# Nanobody design against a Leviviricetes coat protein

The site on this Leviviricetes coat protein posed a mixed chemical problem. Its strands and adjoining loops placed aliphatic and aromatic side chains beside acidic and basic ones, so a binder had to cover nonpolar surface while leaving the charges either paired or exposed to water.

Target sequence: MAIGDPITFAYDGANITLNRTGWGSYSSVYEGVATGLALKLSFKHTIPAIGADGESHLVRLDVDHFDTTTLAFLRRTSAWISTRTDGLPQDNENSEDAMEALVDFLTDGNITKVVGRQS

Starting nanobody (VHH): QVQLQESGGGLVQAGGSLRLSCAASRSLNDDVIYNWYRQPPGMQRELVATIAGTLFTRYADSVKGRFTISRDRARNTVYLQMNSLKPEDTGVYYCNAIEPDEDGEPYTEYWGQGTQVTVSS

Backbone model:
């Protein structure tokens, strides 16, 4: 089952439409734009052969910032979440549990602490 | 090291069209940012157009509606289609690429050597 196209994505208090602009066997890329911003949401999966281990899943956001007067690229800000398991398909529940726990921990307050270099 | 090679410049009459090409010597990361700059005679270099990803394009006010930046990922080439050219579009046009690494930091900037565009009245 594929993630939908388009995705409505909230960024800095605004909804941005992300359209699928690329895909591979176990990857996809969605892009959106706003004033002075180019957003890219990427999905990448490493699926082992039957009987092998080392499954991983990545969700990544890249935001490119541009000066709205000069048009020049200023900086890229990125954030991602990834899971990895050594195991067979039954590890999907464990991967879900880990990702859900991490997402639940990352409240607005805890995100502010992490970005503020608190640990 | 990446080499950017511009081509397609030349002499054209006002109202005419040119298509500039910029070929990269190797495949750049998919999230590379390409820019076209120009340097008019006796003036500072100015950004003309930018393309990032598939959907993000921006243009200087002086060229909006006349110029189109585009990218051919398979050929590692970026283009600038210039229509309705005016004498004030005369200058040396430079290709520029900003390639972030896979982690989004740090990035490397590449410049071409430029191609002359001359628009006669």
């Amino acid at each position: 089952m594929a993630i939908g196209d388009p995705i409505t994505f909230a960024y800095d208090g605004a909804n941005i439409t992300l359209n699928r602009t690329g895909w591979g066997s176990y990857s996809s890329v969605y892009e959106g734009v706003a004033t002075g911003l180019a957003l890219k949401l990427s999905f990448k999966h490493t699926i082992p052969a039957i009987g092998a281990d080392g499954e991983s899943h990545l969700v990544r956001l890249d935001v490119d910032h541009f000066d709205t007067t000069t048009l020049a690229f200023l900086r890229r800000t990125s954030a991602w979440i990834s899971t990895r398991t050594d195991g067979l398909p039954q590890d999907n529940e464990n991967s879900e549990d880990a990702m859900e726990a991490l997402v639940d921990f990352l409240t607005d307050g805890n995100i502010t602490k992490v970005v503020g270099r608190q640990s | 090291q990446v080499q950017l090679q511009e081509s397609g410049g030349g002499l054209v009459q006002a109202g005419g069209s040119l298509r500039l090409s910029c070929a990269a010597s190797r495949s750049l990361n998919d999230d590379v940012i390409y820019n076209w700059y120009r340097q008019p005679p006796g003036m500072q270099r100015e950004l003309v157009a930018t393309i990032a990803g598939t959907l993000f394009t921006r243009y200087a006010d002086s060229v909006k509606g006349r110029f189109t930046i585009s990218r051919d990922r398979a050929r590692n080439t970026v283009y600038l289609q210039m229509n309705s050219l005016k004498p004030e579009d005369t200058g040396v046009y430079y290709c520029n690429a900003i390639e972030p690494d896979e982690d989004g930091e740090p990035y490397t900037e590449y410049w071409g050597q430029g191609t002359q565009v001359t628009v006669s009245s």

All structures and effects on binding described here were computed, not measured. Residues are numbered sequentially along each chain rather than by an antibody scheme, and every mutation is in the binder.

In the starting model, the binder's CDR2 lay across target T21, E31, V33 and F66. Its CDR1 paired D31 with target K40 and R76, while CDR3 rested against target F73 and R76.

## CDR2 and CDR3 across the strands

Design 1 made F56Y in CDR2 and E105F in CDR3. F56 had sat against target V33, L37, A38 and F66, while E105 had no lasting contact. Predicted affinity increased over the start, and this design became the running best. Y56 kept the same neighbors and added target G36, and F105 lay against target R76, although binder L55 lost a backbone hydrogen bond to target E31. Broader aromatic coverage probably helped, but neither mutation could be credited alone.

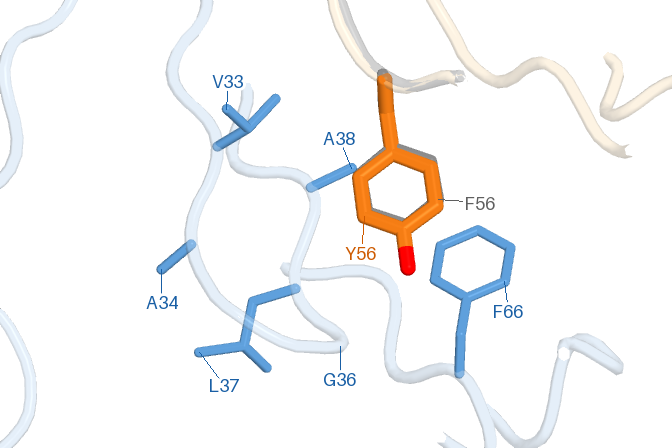
F56Y beside target V33, G36, L37, A38 and F66, with the old side chain gray, the new one orange and target residues blue. In every panel, a dashed line is a polar contact in that particular model; the text counts only contacts that most of the models share.

Design 2 combined G53T in CDR2 with F105S and Y107N in CDR3. G53 had grazed target E31, F105 had leaned on target R76, and Y107 had contacted target F73 and R76, hydrogen bonding to the arginine's backbone. The design was predicted to bind worse than the running best. T53 met target E31, and binder E102 gained a salt bridge to target R60, but S105 had no stable partner and N107 hardly reached F73. Losing both rings plausibly outweighed the gains.

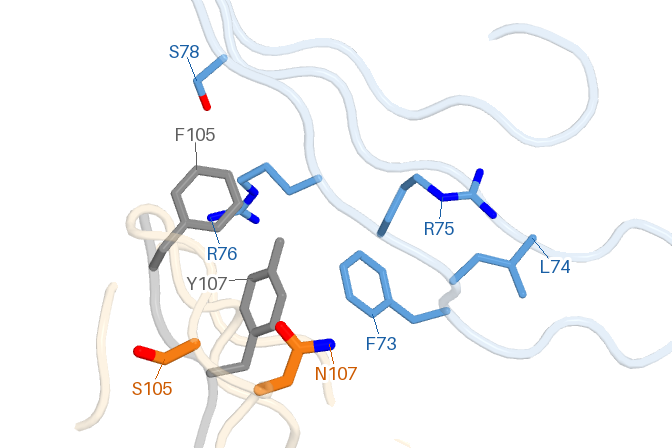
Y107N and F105S near target F73, R76 and S78.

Design 3 introduced A52L and D103A. A52 in CDR2 had touched target F66, and D103 in CDR3 had made a backbone hydrogen bond to target R60. Predicted affinity decreased sharply. A103 preserved that bond, and L52 contacted target D64 as well as F66, but binder L47 lost target A72 and binder Y56 lost target G36. Leucine may have crowded the interface beside an acidic group, though a cost from D103A could not be excluded.

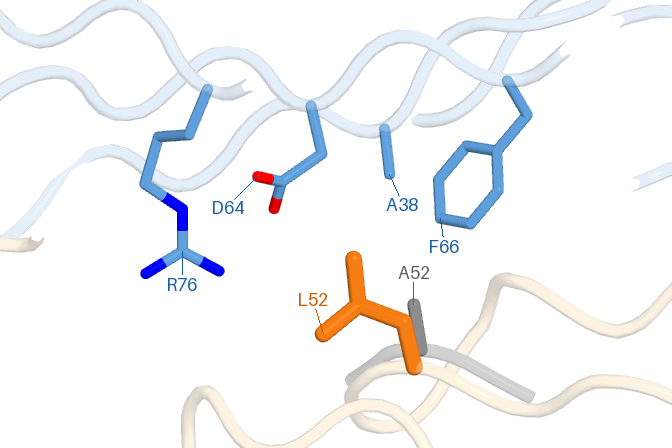
A52L among target A38, D64, F66 and R76.

Design 4 carried T54S and R58A in CDR2 and P106S in CDR3. T54 had contacted target T21 and hydrogen bonded to target E31, R58 had bonded to the backbone of target A34, and P106 had no regular partner. The predicted effect was positive, and all three mutations entered the running best. S54 retained the threonine's interactions, A58 only brushed target L71, and S106 remained unengaged. Binder D31 was no longer close to target D62, which may have eased repulsion, but the local contacts offered no clear explanation.

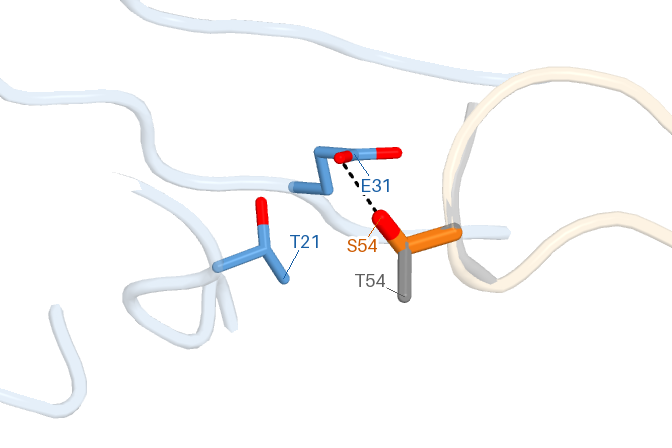
T54S next to target T21 and E31.

## The CDR2 edge at target T21 and E31

Design 5 made the single mutation L55Y, where leucine had rested on target T21 and E31. Predicted affinity was essentially unchanged, and design 4 remained the running best. The tyrosine kept both neighbors and also reached target N19 and V33. The extra coverage may have been offset by the cost of removing water from this partly polar surface.

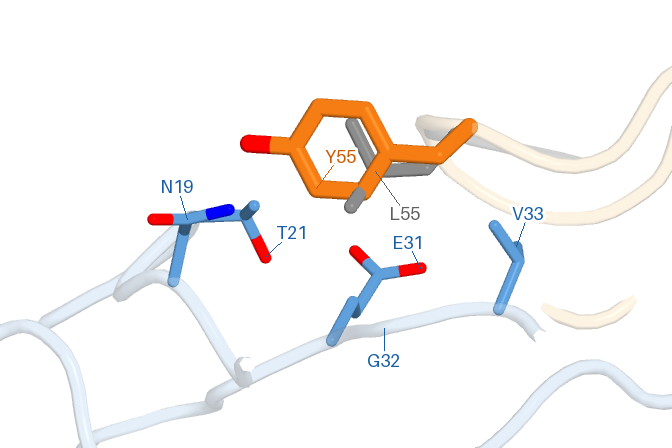
L55Y with target N19, T21, E31 and V33.

Design 6 paired S54R with Y59I, both in CDR2. S54 had touched target T21 and made side-chain and backbone hydrogen bonds to target E31, while Y59 had skimmed target L71. The design was predicted to bind about as well as the running best. R54 kept the backbone bond to E31 and traded the other for one to the backbone of T21, forming no salt bridge. I59 stayed peripheral, binder A58 settled against L71, and binder A52 lost target F66. These exchanges apparently balanced out.

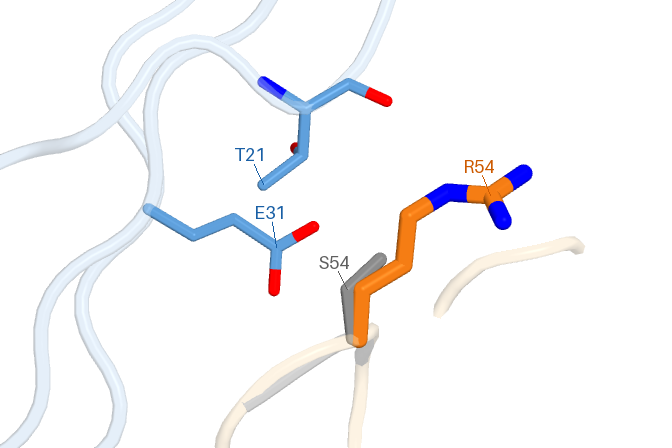
S54R beside target T21 and E31.

Design 7 tried A52T and S54E, replacing the alanine against target F66 and the serine at target T21 and E31. The predicted effect was neutral. T52 still met F66, while E54 lay against T21 and E31 and kept only the backbone hydrogen bond. Binder D31 lost its salt bridge to target K40, and binder Y107 lost packing against target R76. A bond made through the backbone could explain why position 54 accepted either charge.

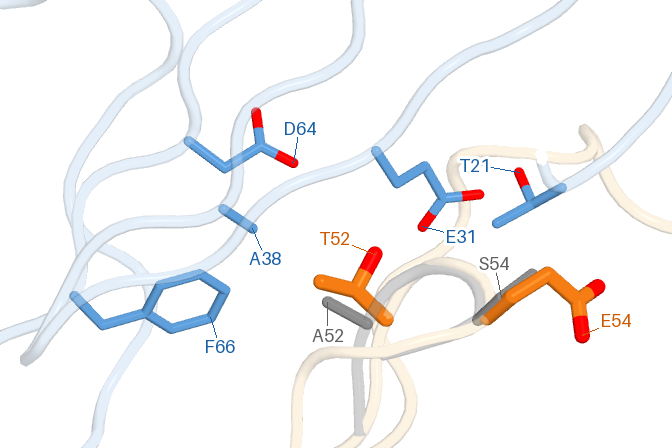
S54E and A52T with target T21, E31, D64 and F66.

## Around target F66, F73 and R76

Design 8 brought together A52P and P100M. A52 had contacted target F66, and P100 in CDR3 had lain against target R76. This design was predicted to bind far worse than the running best. P52 kept F66 and M100 reached both target F73 and R76, yet binder Y56 lost target G36 and L37. Binder D31 also lost packing on R76 and approached the like charge of target D62. Proline, which restricts the backbone and lacks an amide hydrogen, may have distorted CDR2, although its effect was not isolated.

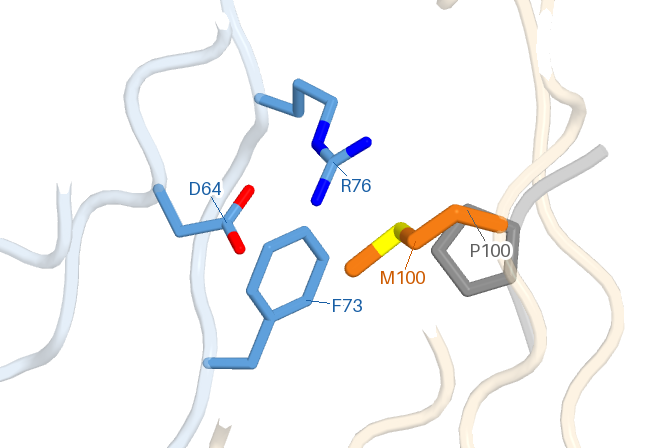
P100M near target D64, F73 and R76.

Design 9 changed CDR2 through T50F and Y56M. T50 had made only glancing contact with target F66 and L71, whereas Y56 had covered target V33, G36, L37, A38 and F66. The predicted effect was strongly negative. The complex could not be modelled reliably, so the new contacts were unknown. Crowding by a large ring at 50 and loss of the flat ring at 56 were both possible causes.

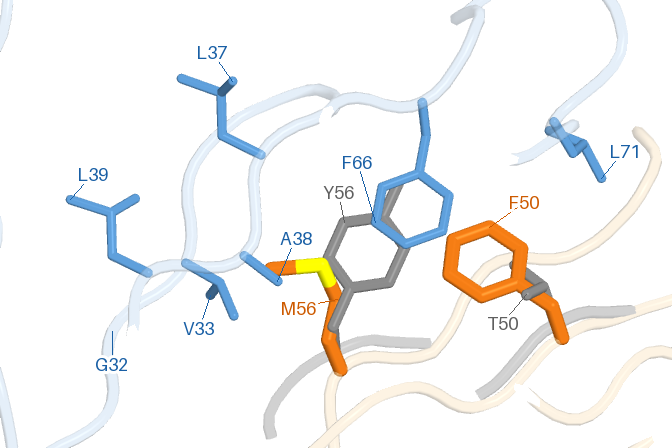
Y56M and T50F laid onto the earlier design's pose, near target V33, L37, A38, F66 and L71.

Design 10 tested I98H in CDR3, where isoleucine had pressed against target F73. Predicted affinity stayed about level, leaving design 4 in place. H98 scarcely reached F73, binder P100 lost target R76, and binder D31 came near target D62. Meanwhile binder F105 gained target W80, and binder Y107 exchanged its hydrogen bond to the backbone of R76 for one to the side chain. Rearrangement within CDR3 may have compensated for the reduced nonpolar contact.

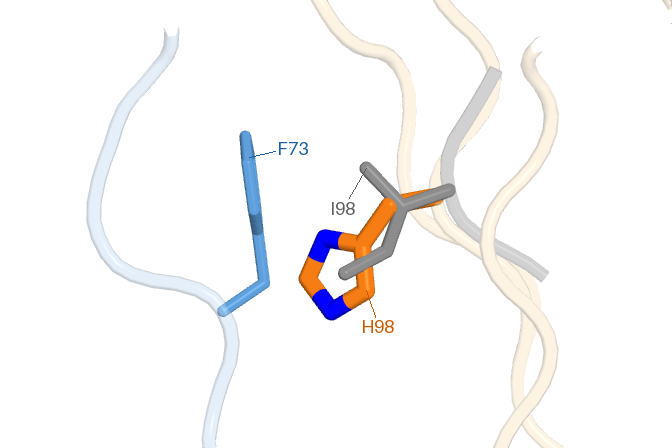
I98H beside target F73.

Design 11 made P100F alone, replacing the proline that had touched target R76. Predicted affinity increased, making this the running best. F100 contacted both target F73 and R76, binder G104 gained a backbone hydrogen bond to R76, and binder F105 met target W80. In exchange, binder D31 and Y107 lost their packing on R76, and Y107 lost its bond to that residue's backbone. A phenyl ring can suit both an aromatic neighbor and arginine's flat cationic group, and removing proline may also have let the loop settle differently.

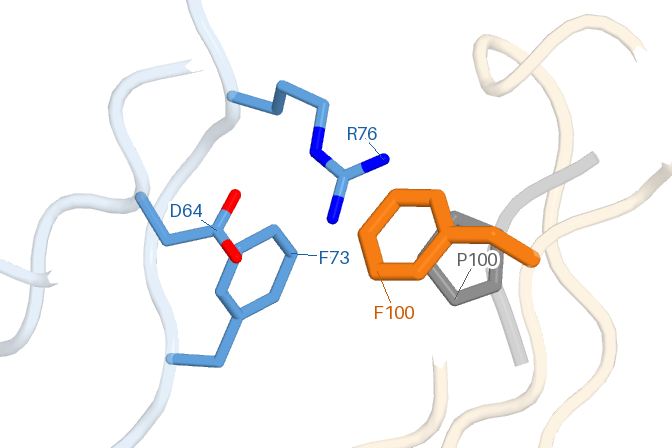
P100F among target D64, F73 and R76.

Design 12 followed with F100V, replacing the ring that had spanned target F73 and R76. It was predicted to bind worse, so F100 was retained. Valine still touched both residues, but the backbone hydrogen bonds from binder D103 to target R60 and from binder G104 to R76 disappeared, as did the contact of binder F105 with target W80. This suggested that the ring helped position the rest of CDR3 in a way that a small, branched side chain could not.

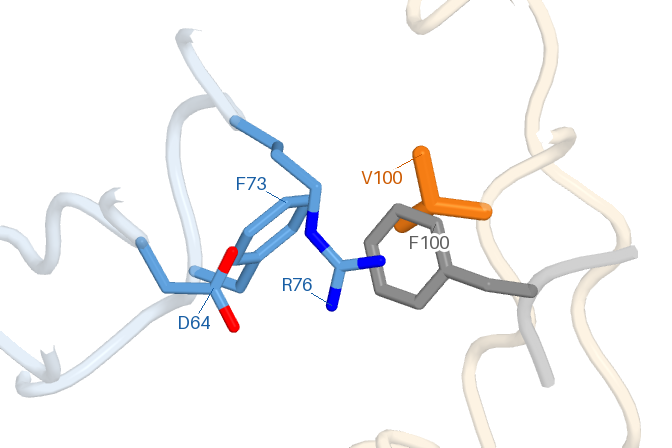
F100V with target D64, F73 and R76.

## CDR2 from target T21 to A38

Design 13 examined S54E by itself. The serine had contacted target T21 and hydrogen bonded to target E31 through side chain and backbone. Predicted affinity showed no clear change from the running best. E54 lay against both residues and kept the backbone bond, supporting the inference that the serine hydroxyl was dispensable even with an acid in its place.

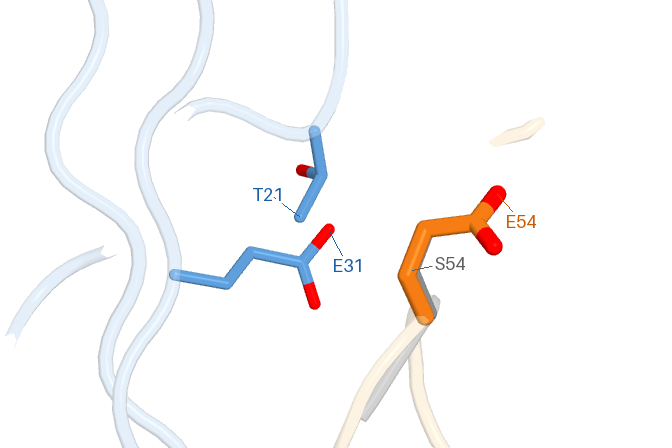
S54E next to target T21 and E31.

Design 14 introduced L55M at the leucine lying over target T21 and E31. The predicted effect was negligible, and leucine stayed. Methionine reached the same two residues. Together with the tyrosine result, this suggested a position that accepted sizeable side chains with little preference for shape.

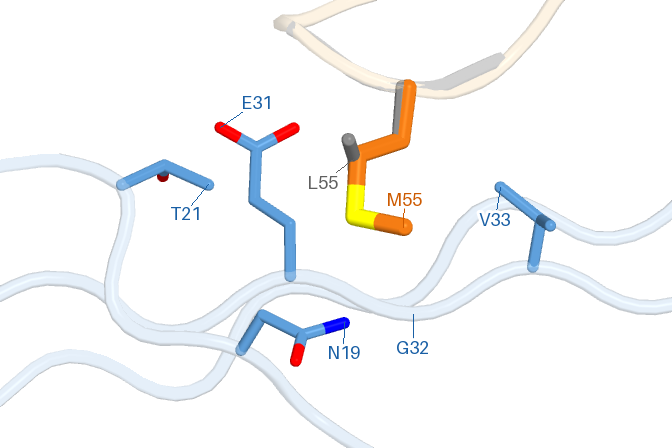
L55M near target N19, T21, E31 and V33.

Design 15 combined G53M, Y56V and F100Y. G53 had lightly touched target E31, Y56 had covered the target patch around V33, L37 and F66, and F100 had met target F73 and R76. Predicted affinity decreased greatly. No dependable binding geometry emerged, so contacts could not explain the result. Valine may have been too short for the patch, methionine too bulky for the glycine's place, or the new hydroxyl at 100 poorly accommodated.

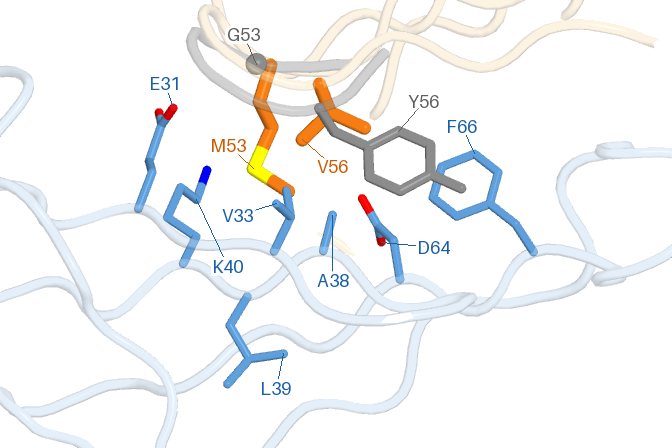
Y56V and G53M with target E31, V33, A38, K40 and F66.

Design 16 made A52T, Y56F and F105R. In the running best, A52 had only grazed target E31 and F66, Y56 had covered target V33, G36, L37, A38 and F66, and F105 had rested on target W80. The design was predicted to bind about equally well and was not carried forward. T52 contacted F66, F56 kept all the tyrosine's neighbors, and R105 made marginal contact with W80. The ring at 56 seemed to matter more than its hydroxyl, though opposing effects could have cancelled.

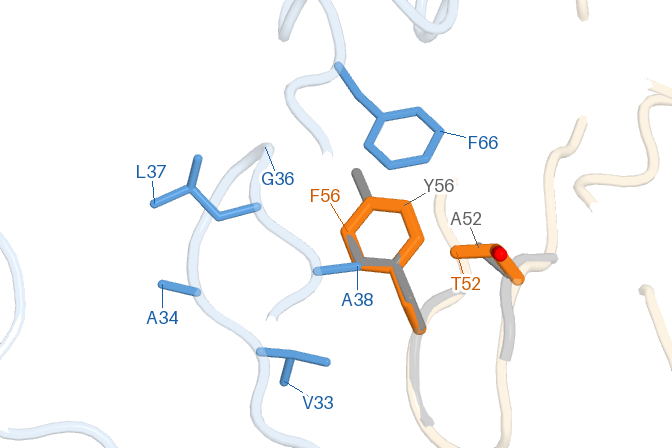
Y56F and A52T beside target V33, G36, L37, A38 and F66.

## The interface as a whole

Design 11 was the best overall and was predicted to bind far better than the start, with a confidently modelled interface. It carried T54S, F56Y, R58A, P100F, E105F and P106S.

Final sequence: QVQLQESGGGLVQAGGSLRLSCAASRSLNDDVIYNWYRQPPGMQRELVATIAGSLYTAYADSVKGRFTISRDRARNTVYLQMNSLKPEDTGVYYCNAIEFDEDGFSYTEYWGQGTQVTVSS

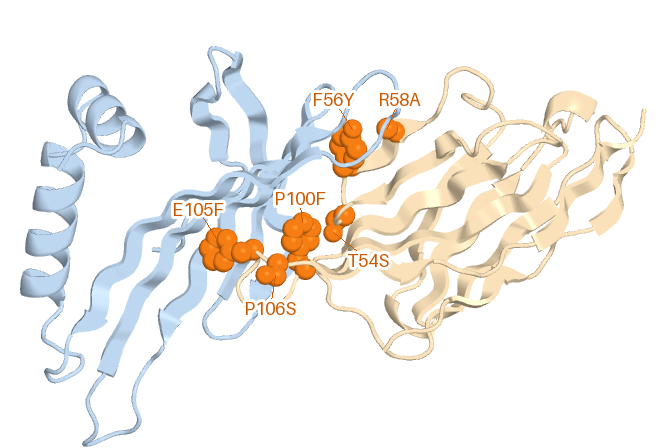
The whole final complex, with the target pale blue, the binder pale orange and side chains that differ from the start as orange spheres.

The predictions favored aromatic residues at two binder positions: tyrosine or phenylalanine at 56, over target V33, G36, L37, A38 and F66, and phenylalanine at 100, against target F73 and R76. The latter had the clearest support, from single mutations. Around them, binder I33, I98 and Y107 surrounded target F73, framework L47 covered target L71 and A72, and acidic D31 paired with target K40 and R76. The CDR3 backbone bonded to target R60 and R76, and binder F105 met target W80, although that ring appeared replaceable. Binder positions 54 and 55 tolerated varied side chains.

The predictions also favored keeping binder position 52 small, as alanine or threonine, and disfavored valine at 100. Leucine or proline at 52, added bulk at 50 or 53, a nonaromatic residue at 56, and small polar residues at both 105 and 107 all appeared in designs predicted to bind worse. Each came with other mutations, so these remained cautions rather than separately established penalties.